# Point mutations in a minibinder against a bacterial YCII-related protein

The target is a bacterial YCII-related domain-containing protein, possibly represented here by a single domain, and the binder is a helical miniprotein of 77 residues.

Target sequence: MPFCHVAITAAPDYLTRRAQHRDAHLARLMALRASGFVVGGGPAPDGKTADIFYRVPDPPDIARVVEEDPYFKGGVWTAYTPAVFDQFLEPWRQPPLVIDGSRAATIVEGRAADADMADFALVEARGAGRLLFGGFFPGGRTLAVMASADAAEAVGGLAETGFWEGQSLTARPWLYVL

Starting binder sequence: MDPDEEFEAKVVSRVEAGDPEFLEALRDVARVVLRAAEAGTDDLPTPATRSLSRVLRRRAGGGDLAAVTRDLLEALR

The two are predicted to dock like this:
């Protein structure tokens, strides 16, 4: 069952645009999560980007799933980039919906230098609660949603292993809404 | 050294270090290999599961991969 990361760009005036669409947007995301088609989602703290993780049986459907969102239809979202995971470590459970910005995390992206041992490191981190979910894209690129909101801590937990290419690890703040 | 021998050496080194988090991760990876072997499939979802399967299959020497994998899991208890 394919899992897909969708990186989303919001309109410069998204705060104005989202006001009339937000309830429908959140209701749709919760319905998709209840049906197993959304496994995680949230915006950056500045609201200029968002990341949504979908589970879709047929990857060509991801464009339809994104473009049917009230935020896309209403121009809150202006662009998106899908990427299908080669391998995905799923979240342990569906957390409660948090829309007040209080559940912060860090998205860490990188390129594995030793894919086998980086895989062990992600499995190890999830078992310890340091990784919420994430995985590998084709070509050894990784995306890890780390539980710590401290970027240095989140990056350091992966960098210290030595299994990622030097200086390939980057961190960005993320709000774990659902 | 071939990539599978390098992988095995790294795993052995981490096992010998006794790190509890690594040992639990290795048990998790081995359980995936075991389930695939018992199901008669080569469909392994991650780099580490594929490499571990190749190493264990080589150790089985034409024998039963599931049995060798169970032995590993028993040794890691």
């Amino acid at each position: 069952m394919p899992f897909c990361h969708v990186a989303i760009t919001a309109a410069p005036d998204y705060l104005t645009r989202r006001a009339q669409h937000r309830d429908a947007h959140l209701a749709r995301l919760m319905a998709l999560r209840a049906s197993g088609f959304v496994v995680g989602g949230g915006p950056a703290p500045d609201g200029k980007t968002a990341d949504i993780f979908y589970r879709v049986p047929d990857p060509p459907d991801i464009a339809r799933v994104v473009e049917e969102d009230p935020y896309f239809k209403g121009g809150v979202w202006t662009a998106y980039t899908p990427a299908v995971f080669d391998q995905f470590l799923e979240p342990w459970r569906q957390p409660p919906l948090v829309i007040d910005g209080s559940r912060a995390a860090t998205i860490v992206e990188g390129r594995a230098a030793d894919a086998d041992m980086a895989d062990f490191a992600l499995v190890e981190a999830r078992g310890a609660g340091r990784l919420l979910f994430g995985g590998f894209f084709p070509g050894g690129r990784t995306l890890a949603v780390m539980a710590s909101a401290d970027a240095a801590e989140a990056v350091g937990g992966l960098a210290e292993t030595g299994f990622w290419e030097g200086q390939s690890l980057t961190a960005r703040p993320w709000l774990y809404v659902l | 050294m071939d990539p599978d021998e390098e992988f095995e050496a790294k795993v052995v080194s981490r096992v010998e270090a006794g790190d509890p988090e690594f040992l639990e991760a290795l048990r998790d990876v081995a359980r995936v290999v075991l389930r695939a072997a018992e199901a008669g499939t080569d469909d392994l979802p991650t780099p580490a599961t594929r490499s571990l399967s190749r190493v264990l299959r080589r150790r089985a020497g034409g024998g039963d991969l599931a049995a060798v994998t169970r032995d590993l899991l028993e040794a890691l208890r």

The site is a mainly helical surface of the target, where nonpolar M117, F120 and V123 lie among acidic D116, D119 and E124, with strand residue Q87 and loop residue R130 nearby. All structures and binding outcomes here are computed, and none has been tested by experiment.

Each variant is built on the running best, initially the starting binder, and compared with it. Mutations are always in the binder, and every residue mentioned with a number above 77 belongs to the target.

## L65E

L65, in binder helix 4, makes no persistent contact with the target. Replacing it with glutamate leaves the predicted hold on the target about the same. E65 is also out of contact, which probably explains why the added charge matters so little. The mutation is not retained.

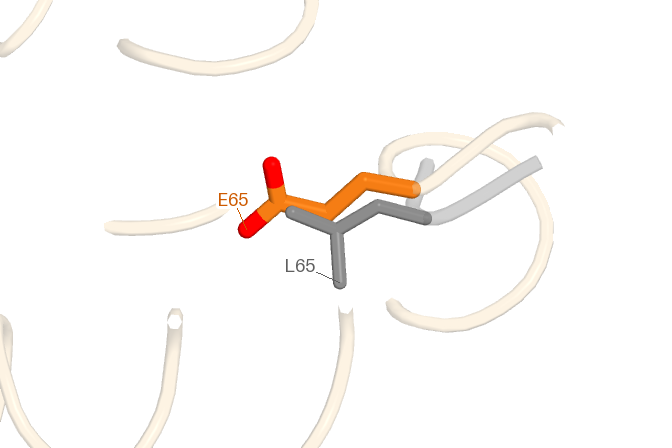
L65E is shown with no target residue near enough to draw, in close-up colours of gray for the old side chain, orange for the new and blue for the target. In every panel, a dashed line is a polar contact in that particular model; some don't hold up in repeat predictions, and the text doesn't count them.

## V29L

V29, in helix 2, rests against the target's F120. The V29L variant is predicted to be a weaker binder and is set aside. Leucine keeps F120 and reaches V123, while binder A48 gains contact with D116. These additions do not explain the decline, though the larger side chain may fit less comfortably.

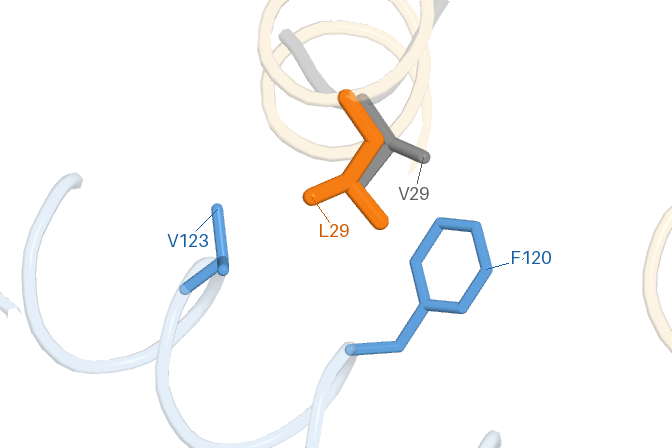
V29L is shown with target F120 and V123.

## F22I

F22, also in helix 2, lies against the target's F120. F22I greatly weakens predicted binding and is rejected. The variant has no reliably modelled position on the target, suggesting that a smaller, branched side chain cannot replace the flat ring despite being hydrophobic.

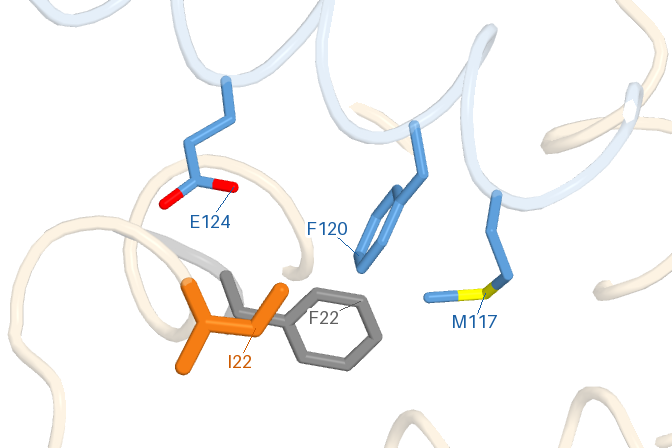
F22I is shown with target M117, F120 and E124.

## A48F

A48, in helix 3, touches the target's D119 and F120 and hydrogen-bonds to D119 through its backbone. A48F seems to diminish computed affinity sharply, so alanine stays. No dependable complex emerges. A phenyl ring probably needs more room than exists where the backbone approaches the target so closely.

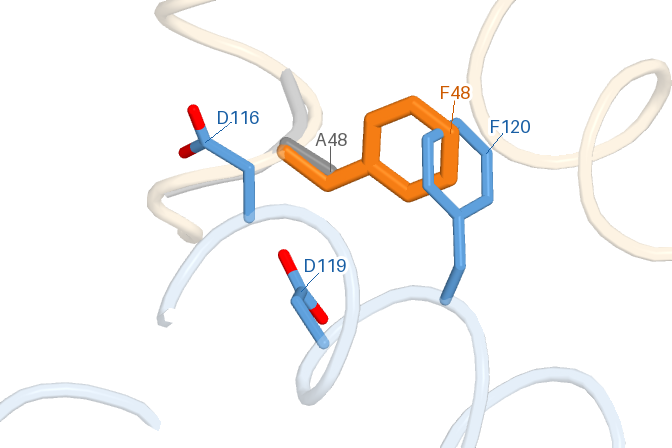
A48F is overlaid on the earlier design's pose, with target D116, D119 and F120.

## E21K

E21, in helix 2, forms a salt bridge with the target's R130 and touches the like-charged E124. With lysine here, the predicted hold is looser, and the mutation is dropped. K21 still touches E124, but the R130 bridge disappears, as does the one between binder R14 and E124. Losing these pairs apparently outweighs any relief from acid–acid repulsion.

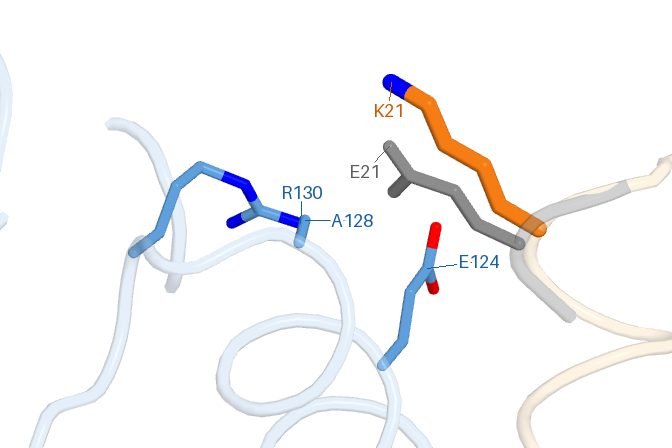
E21K is shown with target E124, A128 and R130.

## A48V

A48V adds two methyl groups to the alanine that meets the target's D119 and F120. The variant is expected to be a much weaker binder and is discarded. Its placement is uncertain, which suggests that even modest branching crowds the backbone hydrogen bond. Valine is also less suited to helices than alanine.

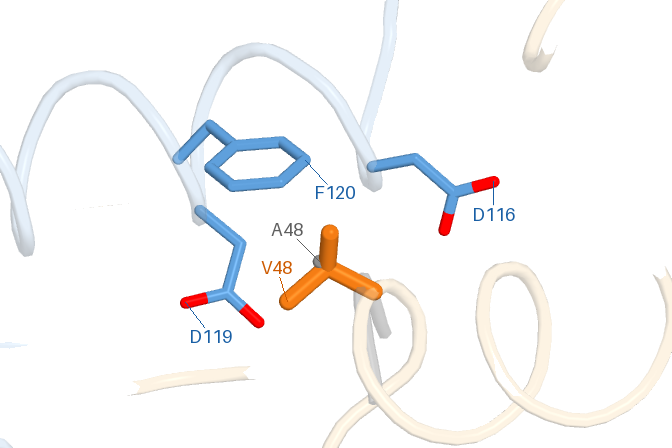
A48V is shown with target D116, D119 and F120.

## A48H

A48H puts a polar ring at the same contact with D119 and F120. It severely weakens predicted binding and is not kept. Again, no convincing binding mode is found. Three chemically different replacements fare alike, pointing to size as the likely shared problem.

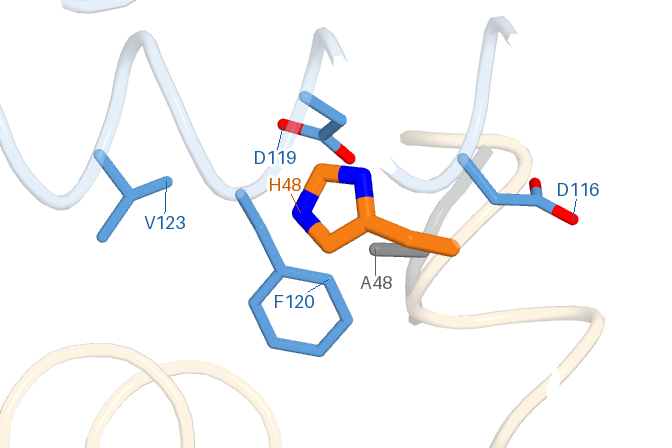
A48H is overlaid on the earlier design's pose, with target D116, D119, F120 and V123.

## T46S

T46, in the loop before helix 3, touches the target's Q87 and D119 and hydrogen-bonds to D119. T46S seems to enhance computed affinity and becomes the running best.

Serine preserves the hydrogen bond and the Q87 contact but no longer presses against D119. Elsewhere, binder D28 meets V123 and binder F7 loses M117. The hydroxyl appears to be the useful feature, and removing the methyl may let it settle more easily beside the carboxylate.

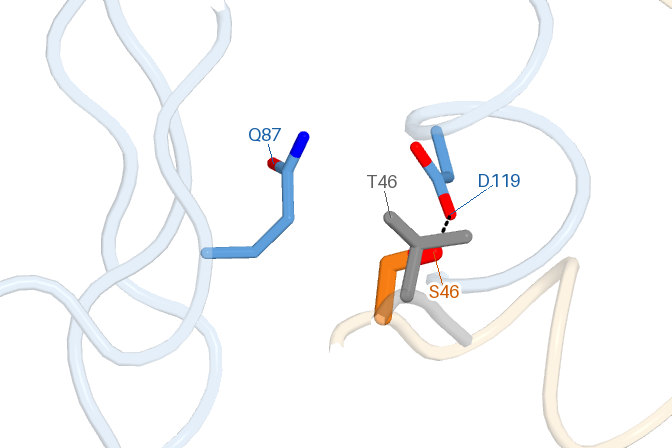
T46S is shown with target Q87 and D119.

## K10W

K10, in helix 1, forms a salt bridge with the target's D114 and leans on M117. Substituting tryptophan tightens the predicted hold, and the mutation joins T46S in the running best.

W10 gives up the bridge but spans M117, F120 and F163. Covering this nonpolar patch with a broad ring is probably worth more than an exposed charge pair. Other binder contacts shift as well: E21 gains A128, V29 gains V123 and S51 nestles against D116, while V11 leaves F120 and D28 leaves V123.

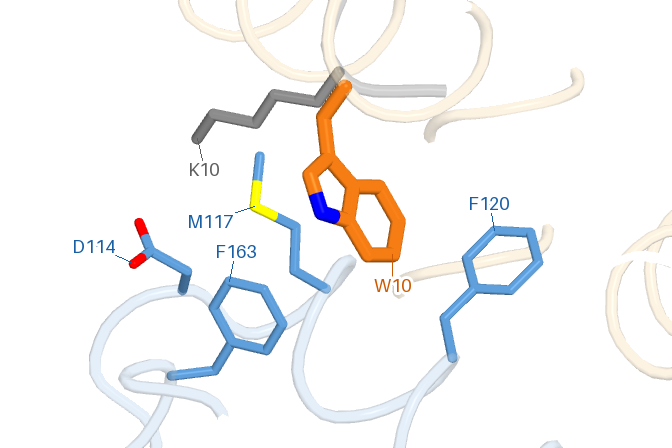
K10W is shown with target D114, M117, F120 and F163.

## F7W

F7, one helical turn from W10, contacts the target's D116 and F120. The F7W variant is predicted to be a far weaker binder and is rejected. It cannot be placed with confidence, perhaps because the larger ring system does not fit the space that phenylalanine occupies.

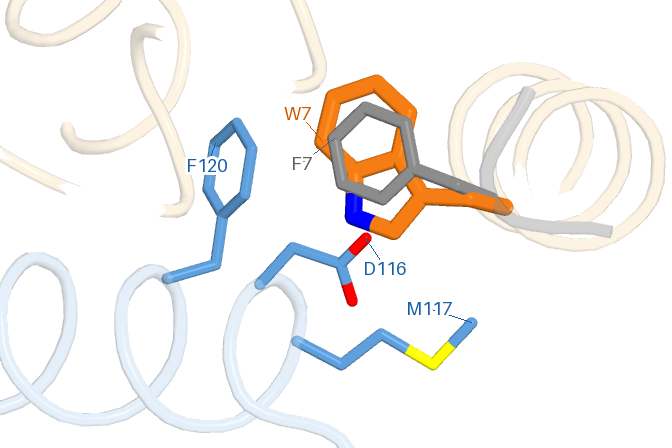
F7W is overlaid on the earlier design's pose, with target D116, M117 and F120.

## R14K

R14, in helix 1, makes a salt bridge with the target's E124. R14K drastically weakens predicted binding, so arginine remains. Although the charge is conserved, no reliable complex is obtained. Arginine's longer reach and its ability to donate several hydrogen bonds may both be needed.

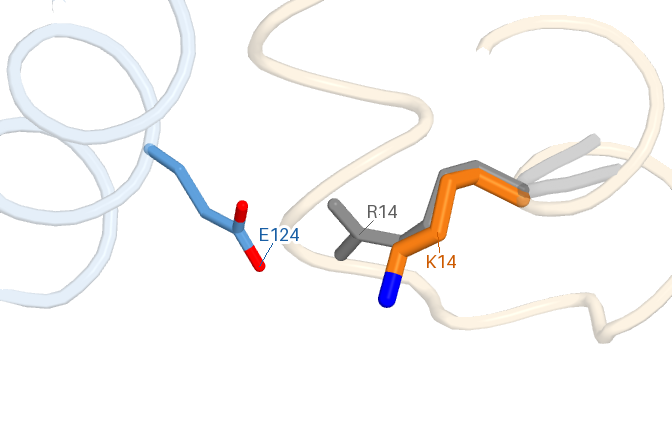
R14K is overlaid on the earlier design's pose, with target E124.

## E21P

Binder E21 now touches the target's A128 as well as E124, and still pairs with R130. E21P seems to diminish computed affinity greatly and is dropped. Proline retains only the E124 contact, and binder V29 loses V123. As with lysine, losing the R130 bridge is a plausible cause, and proline may additionally disturb the start of helix 2.

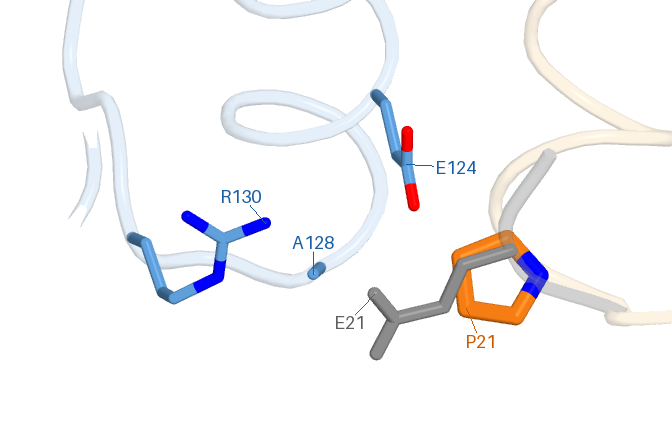
E21P is shown with target E124, A128 and R130.

## L26Q

L26, in helix 2, is one of the nonpolar residues around the target's F120. With glutamine in its place, the predicted hold is far looser, and leucine is kept. The variant has no well-defined binding position. A polar amide is presumably costly to bury against a phenyl ring that offers it no good hydrogen-bond partner.

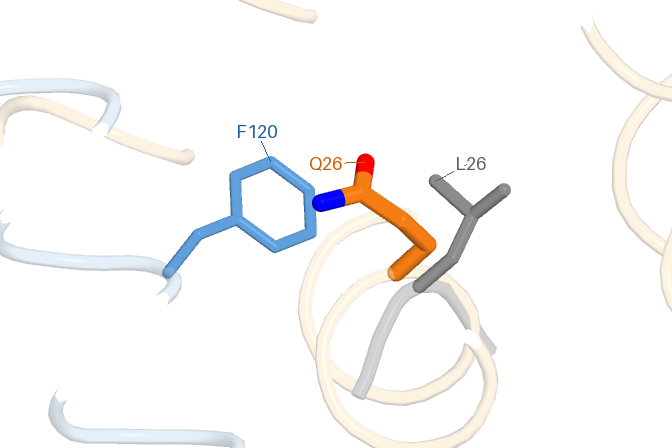
L26Q is overlaid on the earlier design's pose, with target F120.

## F7I

F7I exchanges the ring touching the target's D116 and F120 for a β-branched aliphatic group. This variant is expected to be a much weaker binder and is not adopted. Its arrangement on the target is unresolved, suggesting that hydrophobicity alone does not reproduce the fit of phenylalanine.

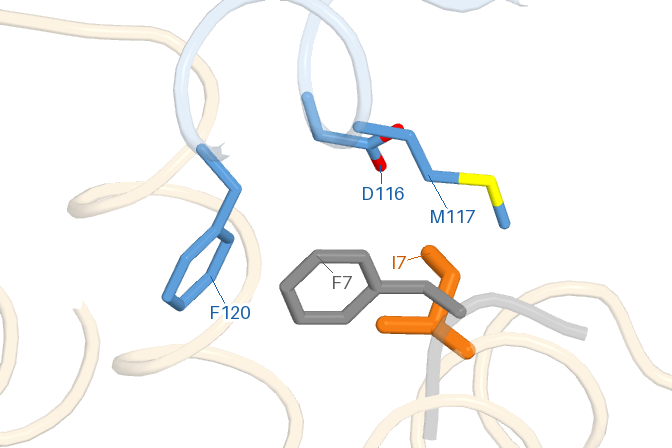
F7I is overlaid on the earlier design's pose, with target D116, M117 and F120.

## F7L

F7L offers D116 and F120 a side chain that, like phenylalanine, branches at the γ-carbon. It strongly weakens predicted binding and is discarded. No trustworthy complex results. Taken with tryptophan and isoleucine, this implies that position 7 depends on both the size and the flat shape of a phenyl ring.

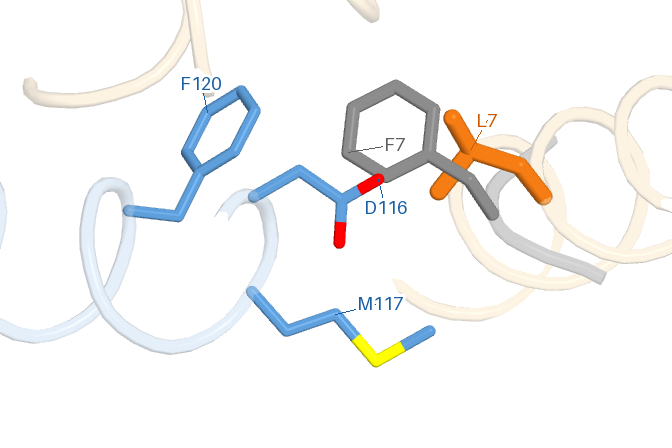
F7L is overlaid on the earlier design's pose, with target D116, M117 and F120.

## V29I

In the running best, V29 touches both F120 and V123 of the target. V29I seems to diminish computed affinity substantially, so valine stays. Isoleucine keeps both partners, leaving the loss unexplained by contacts. Since leucine also fared worse, there may be little room for an extra carbon.

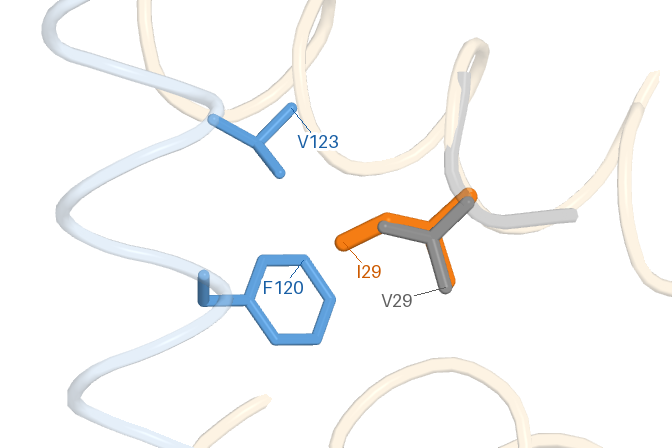
V29I is shown with target F120 and V123.

## D19H

D19, in the loop between helices 1 and 2, lies near the target's like-charged E124. Changing it to histidine makes the predicted hold much looser, and the mutation is rejected. H19 has no lasting target contact, and binder V29 loses V123. These changes hardly account for so large an effect. Aspartate may instead support the binder itself, for example by capping helix 2.

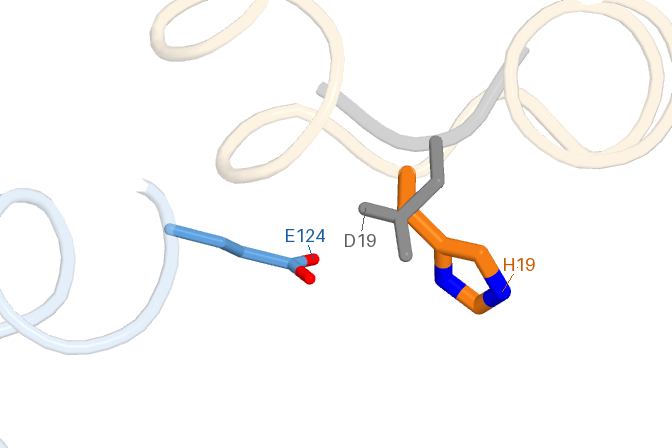
D19H is shown with target E124.

## T49S

T49, in helix 3, only grazes the target's D119. The T49S variant is predicted to be a stronger binder and becomes the running best. S49 is just as marginally in contact, so the interface offers no clear explanation. Removing the β-branch might ease the local helix geometry next to A48.

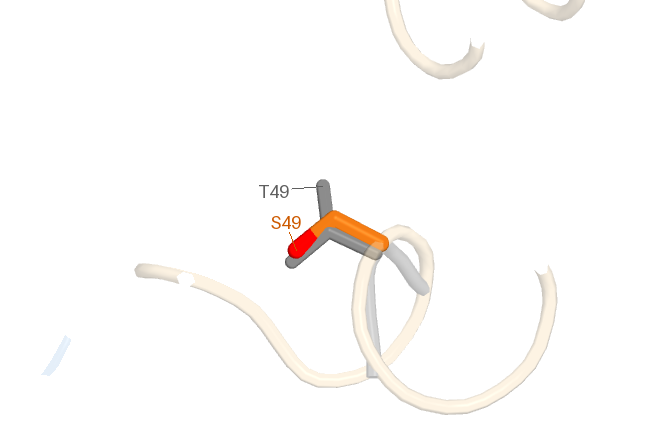
T49S is shown with no target residue near enough to draw.

## The final design

The best design overall carries K10W + T46S + T49S. It has a confidently modelled interface and is predicted to bind far better than the starting binder.

Final binder sequence: MDPDEEFEAWVVSRVEAGDPEFLEALRDVARVVLRAAEAGTDDLPSPASRSLSRVLRRRAGGGDLAAVTRDLLEALR

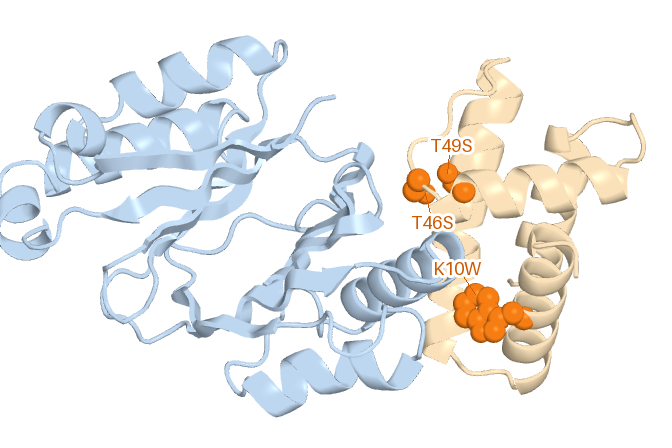
The whole final complex is shown with the target in pale blue, the binder in pale orange and the side chains that differ from the start as orange spheres.

## What the target asks of a binder

The predictions favor a closely fitted nonpolar shell around the target's F120: phenylalanine at binder positions 7 and 22, leucine at 26 and valine at 29. Tryptophan at 10 extends this shell over M117 and F163.

Near the target's D116 and D119, they favor small residues. Serine at 46 and the backbone of alanine at 48 hydrogen-bond to D119, and serine is also preferred to threonine at 49. Binder P47 and S51 contribute contacts here, the latter a hydrogen bond to D116, although neither was varied.

Among the charged positions, the predictions favor arginine at 14 for the target's E124, glutamate at 21 for R130, and keeping aspartate at 19. They argue against added bulk at 29 or 48, a polar amide at 26, and removing the acids at 19 or 21 merely because they lie near E124. Even seemingly conservative exchanges, such as F7L, R14K and V29I, carry large predicted costs on this surface.